Interviewer: The target is an acyl carrier protein from an unclassified Elusimicrobiota bacterium: MTREEIVEEVNKILAEQFELDPAGLKEPGTKLQEELGLDSLDAVDIVVTMEKKFGCRIQEAEAREIRTLNQLYDCINKLKNP

The starting binder is a nanobody: QVQLQESGGGLVQPGGSLRLSCAASGSIFNITLMGWYRQTPGNQRELVATIRRTGYIRYADSLKGRFTISRENAENTVYLQMNSLKPEDTAIYYCKYRIFNPDYGSYHYWGQGTQVTVSS

Structure prediction before any mutation:
Amino acid sequence: MTREEIVEEVNKILAEQFELDPAGLKEPGTKLQEELGLDSLDAVDIVVTMEKKFGCRIQEAEAREIRTLNQLYDCINKLKNP
Amino acid sequence: QVQLQESGGGLVQPGGSLRLSCAASGSIFNITLMGWYRQTPGNQRELVATIRRTGYIRYADSLKGRFTISRENAENTVYLQMNSLKPEDTAIYYCKYRIFNPDYGSYHYWGQGTQVTVSS
Repeated sequence: MTREEIVEEVNKILAEQFELDPAGLKEPGTKLQEELGLDSLDAVDIVVTMEKKFGCRIQEAEAREIRTLNQLYDCINKLKNP
Repeated sequence: QVQLQESGGGLVQPGGSLRLSCAASGSIFNITLMGWYRQTPGNQRELVATIRRTGYIRYADSLKGRFTISRENAENTVYLQMNSLKPEDTAIYYCKYRIFNPDYGSYHYWGQGTQVTVSS
């Protein structure tokens, strides 16, 4: 998958399954907790959802470093395009 | 299991106000989002407002300033205060809860709906 395809799919999941406003997903630097109102339960849910969608495993240490949309995209891109 | 029940709908004149409430019963834990959607015949349900466990609120752009979502923490209850009602607000209003189970993922629960009719 290209990085652009990953961004598109991730944002679709966040909007449709996590009820986030698509307009708030346009800036890659957007902070998941502070700007989108996601908490630790949402963070676990997002990780599990992305693992299932992309057929990958996100290690706990890697998941803890995900604070922005761009970091989420980077994490998935790295696992899908080793 | 979680069951949701809306109340507070009814017939109101244009310019009037209604307050909807949604109570949850059953095995309730880890509610990450509460919200209100509405539906007119022949259309998909549309978002009205959501409030997250963090307190983060989202409103549909077209309803900005007329509707207010709030929650009661101790009762697992979400409210929608609807002011300055217009005939185009006539719809079935549904509450929605999102519940996260770490073992099984997210569950989405919907109420049965409550009719709001704005007509003279």

How does it sit?

Designer: Every structure and binding effect here is a model's prediction, not an experimental finding. Numbering runs sequentially along each chain, without an antibody scheme. The binder's CDR2 loop lies along the target's L36 to D39 stretch and reaches E19 and D21. CDR1 touches the target's L41 and E19, while CDR3 meets Q17 to E19 and the helix carrying D42, V44 and D45. The surface is acidic, and the binder brings arginines and a lysine to it.

Interviewer: What does the mutation Y56I do?

Designer: The binder's Y56 rests against the target's L36 and G37. With isoleucine, predicted affinity falls sharply. I56 only grazes G37, though the binder's Y104 gains a backbone hydrogen bond to the target's K52. Glycine leaves the backbone exposed, and a flat ring probably covers it better than a branched chain.

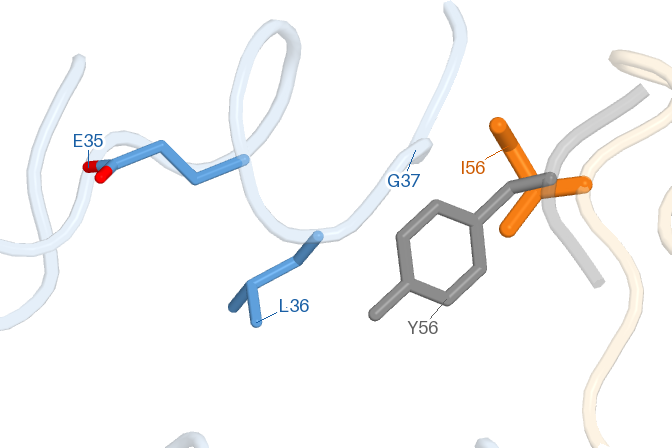
Y56I beside target E35, L36 and G37, with the old side chain gray, the new one orange and target residues blue. Each close-up shows one of several predicted models, with close polar atoms joined by dashes; the text counts only contacts that most of the models share.

Interviewer: And R52K with F100Y?

Designer: The binder's R52 hydrogen-bonds to the target's F18 backbone and forms a salt bridge with D42; F100, in CDR3, lies on V44 and D45. The predicted loss is large. Lysine merely brushes G37 and L38, and tyrosine hardly reaches L41. The binder's R58 also loses its bond to E19, and R98 its bridge to D45. Either mutation could be responsible.

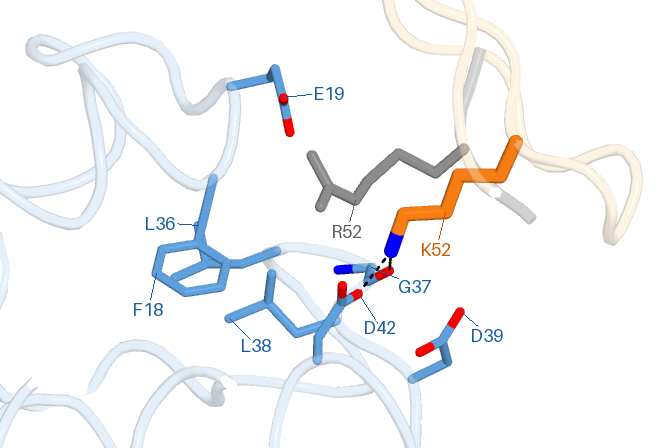
R52K with target F18, E19, L36 to D39 and D42.

Interviewer: What about R58N?

Designer: R58, in the binder's CDR2, bonds to the target's E19 backbone and leans on D21. Predicted affinity falls. Asparagine only skims E19, L20 and D21, apparently too short to replace those contacts, and a new bond from the binder's Y37 to E19 doesn't compensate.

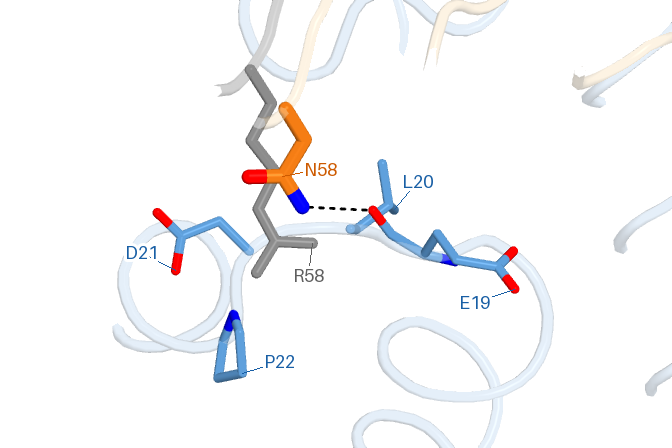
R58N near target E19, L20, D21 and P22.

Interviewer: How do Y56H and R98Y fare together?

Designer: Y56 covers the target's L36 and G37. R98, in CDR3, bonds to the Q17 backbone, touches F18 and pairs with E19, D42 and D45. Predicted affinity is about unchanged. Histidine keeps the ring's contacts, while Y98 scarcely touches Q17. The binder's Y37 gains a hydrogen bond and R58 a salt bridge to E19, which may offset the loss.

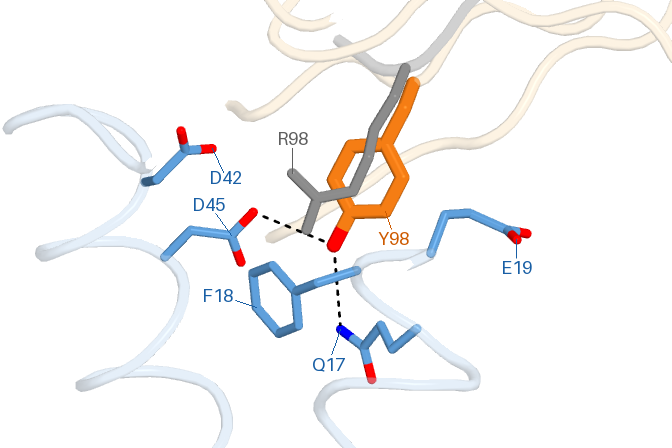
R98Y with target Q17, F18, E19, D42 and D45.

Interviewer: What happens with T54S?

Designer: The binder's T54 bonds to the target's G37 backbone and presses against G37 and D39. This brings a predicted gain, and the variant becomes the current lead. Serine keeps the hydrogen bond and sheds the packing. Perhaps threonine's methyl crowds the loop, though the contacts alone don't explain the gain.

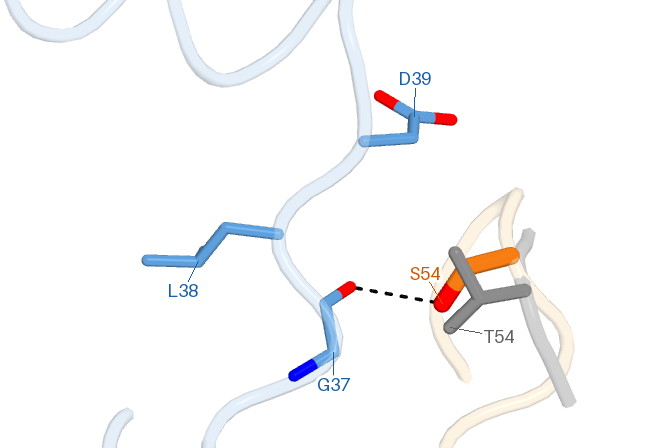
T54S beside target G37, L38 and D39.

Interviewer: And R52K with S54T?

Designer: In the current lead, R52 engages the target's F18 backbone, L38 and D42, and S54 bonds to G37. Predicted affinity falls steeply. Lysine keeps F18 and L38 but loses the D42 bridge, while the binder's R98 gains bridges to E19 and D42. Threonine touches D39 again, undoing the earlier improvement. Lysine may add to the cost, since it cannot spread hydrogen bonds as arginine's broad tip does.

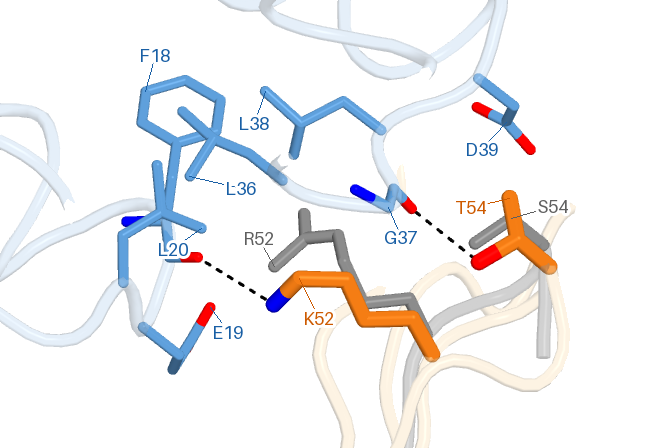
R52K and S54T with target F18 to L20 and L36 to D39.

Interviewer: What comes of R52N with R58F?

Designer: R52 holds the target's F18, L38 and D42; R58 bonds to the E19 and L20 backbone and touches D21. There is a large predicted loss. The variant has no reliable placement, so its contacts can't be read. Removing both positive charges from an acidic interface is a plausible cause.

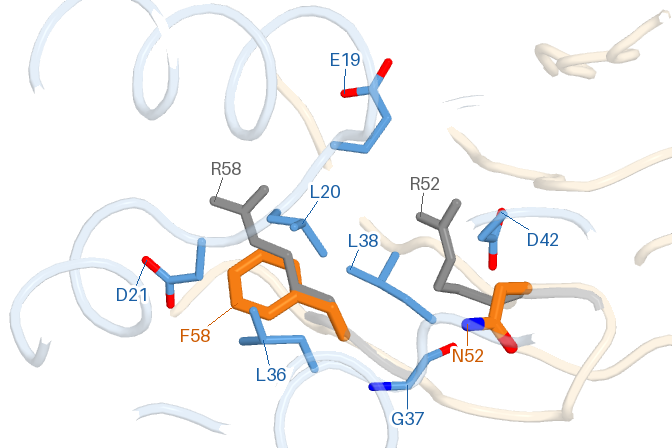
R52N and R58F laid onto the earlier design's pose, with target E19 to D21, L36 to L38 and D42.

Interviewer: How about Y56M and F100M?

Designer: Y56 sits on the target's L36 and G37, and F100 on L41, V44 and D45. The pair gives a predicted loss. M56 keeps its partners, but M100 loses L41, and the binder's R52 comes away from L38. Flexible methionines may fit less snugly than rings, though their separate effects are unknown.

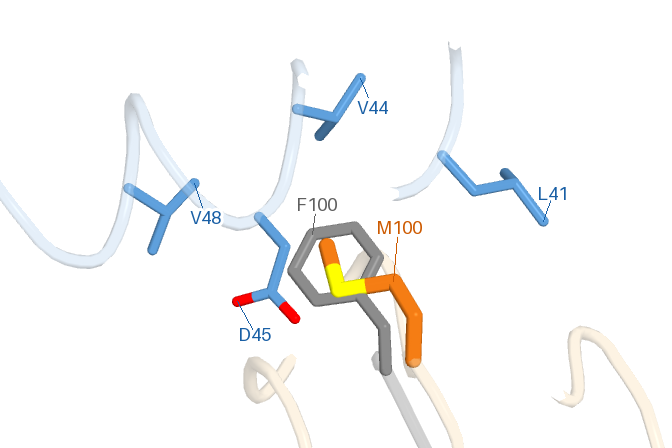
F100M against target L41, V44, D45 and V48.

Interviewer: What do R52E and S54Y do?

Designer: They replace the arginine that meets the target's F18, L38 and D42 and the serine bonded to G37. Predicted affinity holds about level, but the binder adopts a different pose. E52 bonds to the target's S40 and touches L41. Y54 lies against V44, V47, E60 and A63, with a backbone bond to R64. This says little about what the original pose tolerates, and the current lead stays.

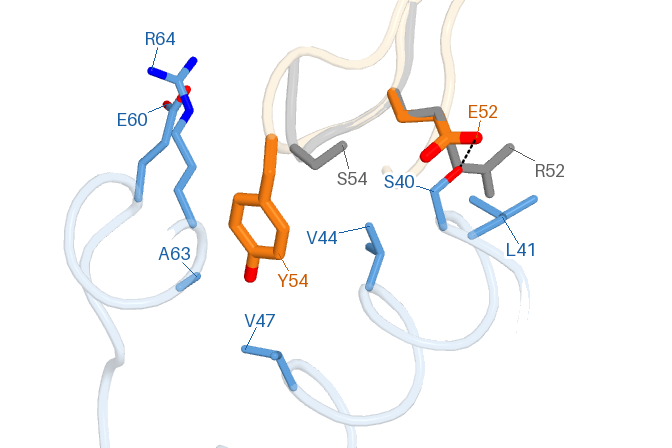
R52E and S54Y, with the old binder laid onto the new pose, near target S40, L41, V44, V47, E60, A63 and R64.

Interviewer: And T50W with R58Y?

Designer: T50, in CDR2, only just reaches the target's E19, while R58 bonds to the E19 and L20 backbone and touches D21. No clear predicted gain or loss results. Tryptophan takes over the E19 backbone bond and contacts E19 and L20, and tyrosine stays on D21. The binder's D61 also no longer sits near the like-charged D21. These changes may make up for the missing arginine.

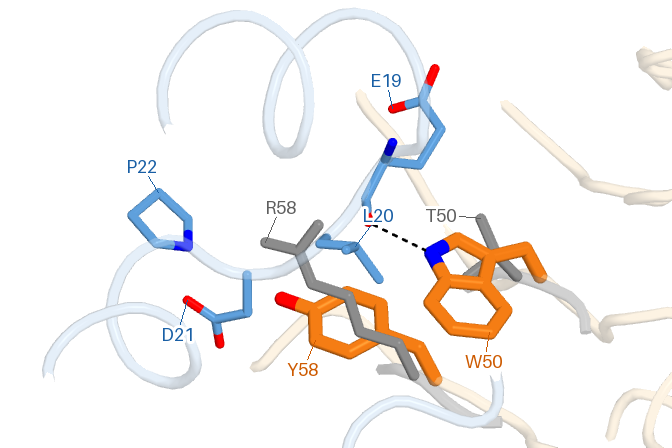
R58Y and T50W with target E19, L20, D21 and P22.

Interviewer: What about R52K with Y56D?

Designer: R52 meets the target's F18, L38 and D42, and Y56 covers L36 and G37. Predicted affinity falls a long way. The pose shifts: lysine bridges to D42 but bonds to G37 instead of F18, and D56 lands near the target's D39, where repulsion is likely. The binder's N30 and T32 leave L41 and R53 loses D39, despite new R98 bridges to E19 and D42.

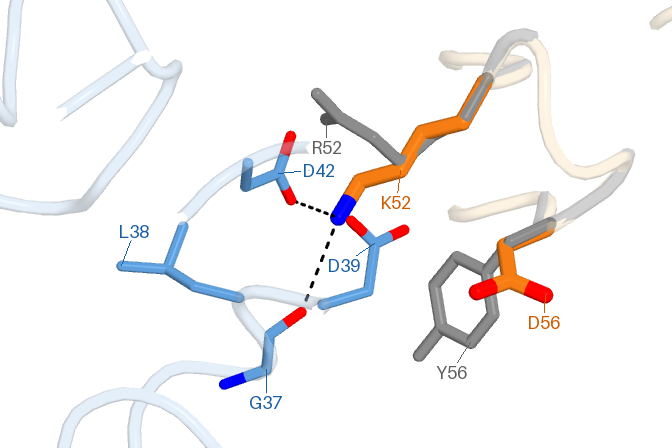
R52K and Y56D, with the old binder laid onto the new pose, near target G37, L38, D39 and D42.

Interviewer: How does the variant with L33R and S106H do?

Designer: L33, in CDR1, touches the target's E19, and S106, in CDR3, bonds to D45. It takes a heavy predicted loss. Yet R33 bridges to E19, bonds to the Q17 backbone and touches F18, while histidine keeps the D45 bond. The contacts don't account for this; fitting larger polar groups into the interface may carry a cost.

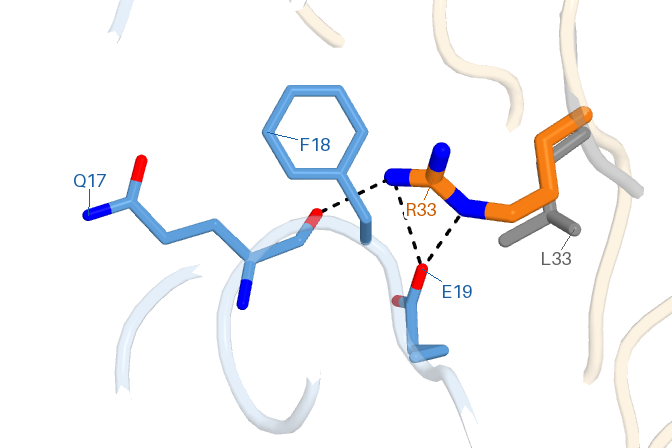
L33R beside target Q17, F18 and E19.

Interviewer: And Y56F with H108N?

Designer: Y56 lies over the target's L36 and G37, and H108, in CDR3, just brushes Q17. Predicted affinity rises, making this variant the current lead. F56 keeps both contacts and adds E35, N108 has no lasting target contact, and the binder's Y37 settles against E19. The ring seems not to need its hydroxyl, but either mutation could supply the gain.

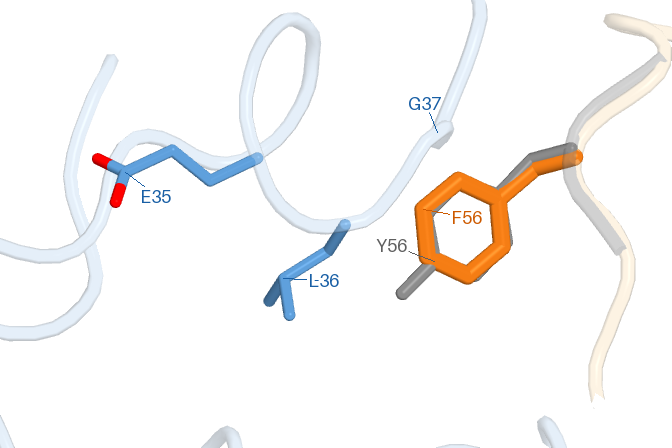
Y56F against target E35, L36 and G37.

Interviewer: What does R58P do?

Designer: R58 still bonds to the target's E19 backbone and leans on D21. The result is a predicted loss. Proline touches E19 and L20, and the binder's Y59 now meets L20, D21 and P22. Proline has neither a charge nor a hydrogen-bond donor, and the added packing apparently cannot replace them.

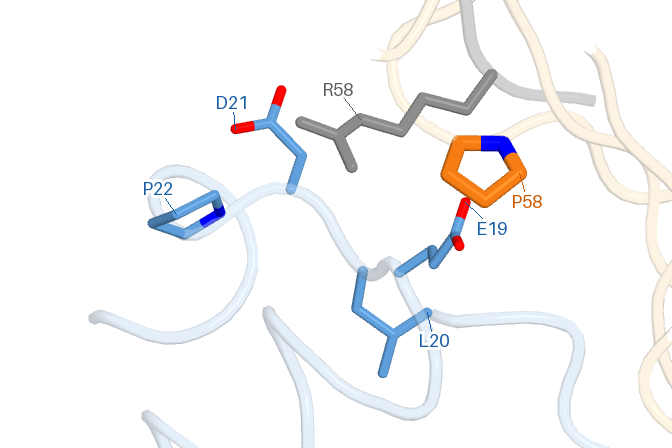
R58P near target E19, L20, D21 and P22.

Interviewer: How about T32R with F56Y?

Designer: T32, in CDR1, touches the target's L41, and F56 spans E35, L36 and G37. Predicted affinity falls substantially. R32 reaches L41, D42 and D45 without forming a salt bridge, and Y56 gives up E35. Although the binder's R58 gains L20, its Y37 loses contact with E19, R98 with F18 and F100 with L41. The long arginine may displace its neighbors, but the restored hydroxyl could contribute.

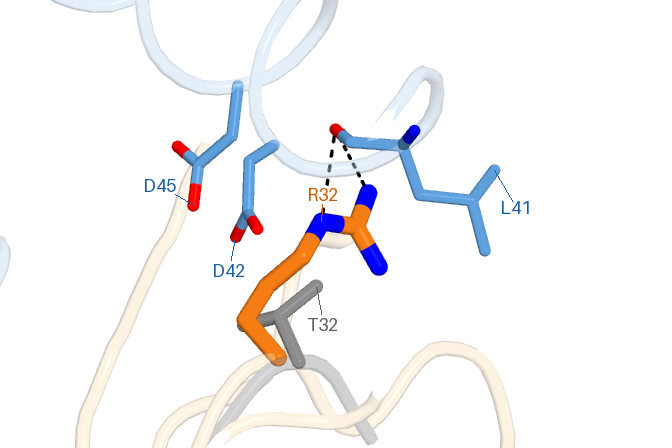
T32R with target L41, D42 and D45.

Interviewer: And S54N with R58Q?

Designer: S54 bonds to the target's G37 backbone; R58 bonds to that of E19 and touches D21. A large predicted loss follows. Both bonds survive, and the binder's R98 gains one to T49, but glutamine leaves D21 and asparagine presses on D39, as threonine does. Crowding at 54 and lost charge at 58 are both plausible causes.

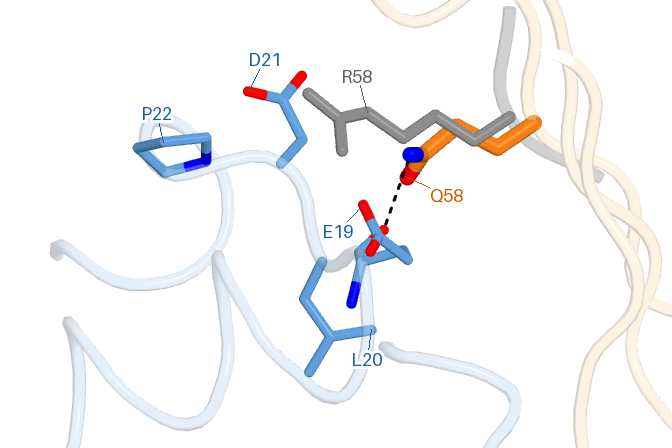
R58Q near target E19, L20, D21 and P22.

Interviewer: What happens with F100L and Y104V?

Designer: F100 contacts the target's L41, V44, D45 and V48, and Y104, also in CDR3, bonds through its backbone to the target's K52. Predicted affinity rises, and both mutations join the current lead. Leucine keeps all but V48, and valine preserves the backbone bond, which needs no ring. Smaller side chains may let the loop settle, but the contacts show no clear cause.

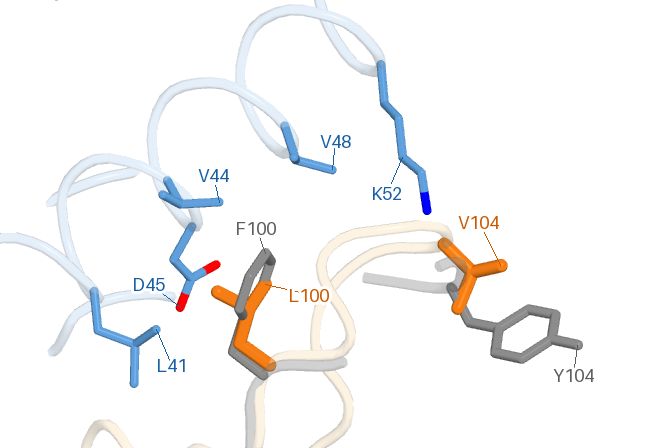
F100L and Y104V with target L41, V44, D45, V48 and K52.

Interviewer: Which design is best overall?

Designer: That last variant, a large predicted gain over the start, with a confidently modelled interface. It carries T54S, Y56F, F100L, Y104V and H108N: QVQLQESGGGLVQPGGSLRLSCAASGSIFNITLMGWYRQTPGNQRELVATIRRSGFIRYADSLKGRFTISRENAENTVYLQMNSLKPEDTAIYYCKYRILNPDVGSYNYWGQGTQVTVSS

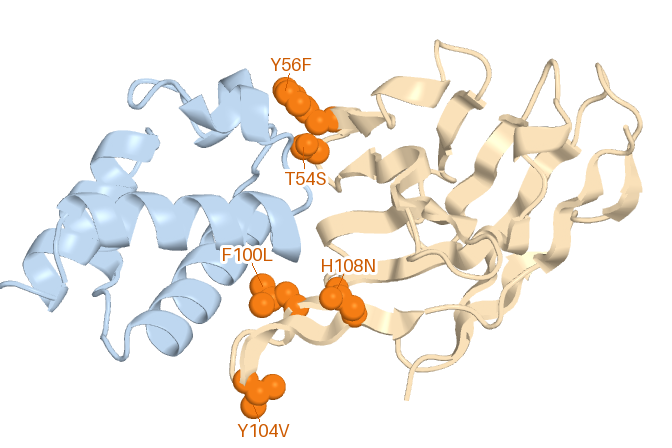
The final complex, target pale blue and binder pale orange, with side chains that differ from the start as orange spheres.

Interviewer: What does this target want from a binder?

Designer: The predictions favor positive charges that also bond to exposed backbone: the binder's R52 at the target's F18 and D42, and R58 at E19 and D21. The binder's R53, K96 and R98 pair with D39, E19 and D45, though R98 can be replaced in combination with Y56H. The predictions also favor a small serine at 54 bonding to the target's G37, a flat ring at 56 over L36 and G37, and a nonpolar residue at 100 against L41 and V44, with leucine there and valine at 104 in the best design.

They argue against isoleucine or an acid at 56, and against losing R58 without a substitute such as W50 with Y58. Every variant with lysine at 52, or an added arginine at 32 or 33, shows a large predicted loss, though each has a second mutation. Even on this acidic surface, extra charge and extra contacts do not reliably raise predicted affinity.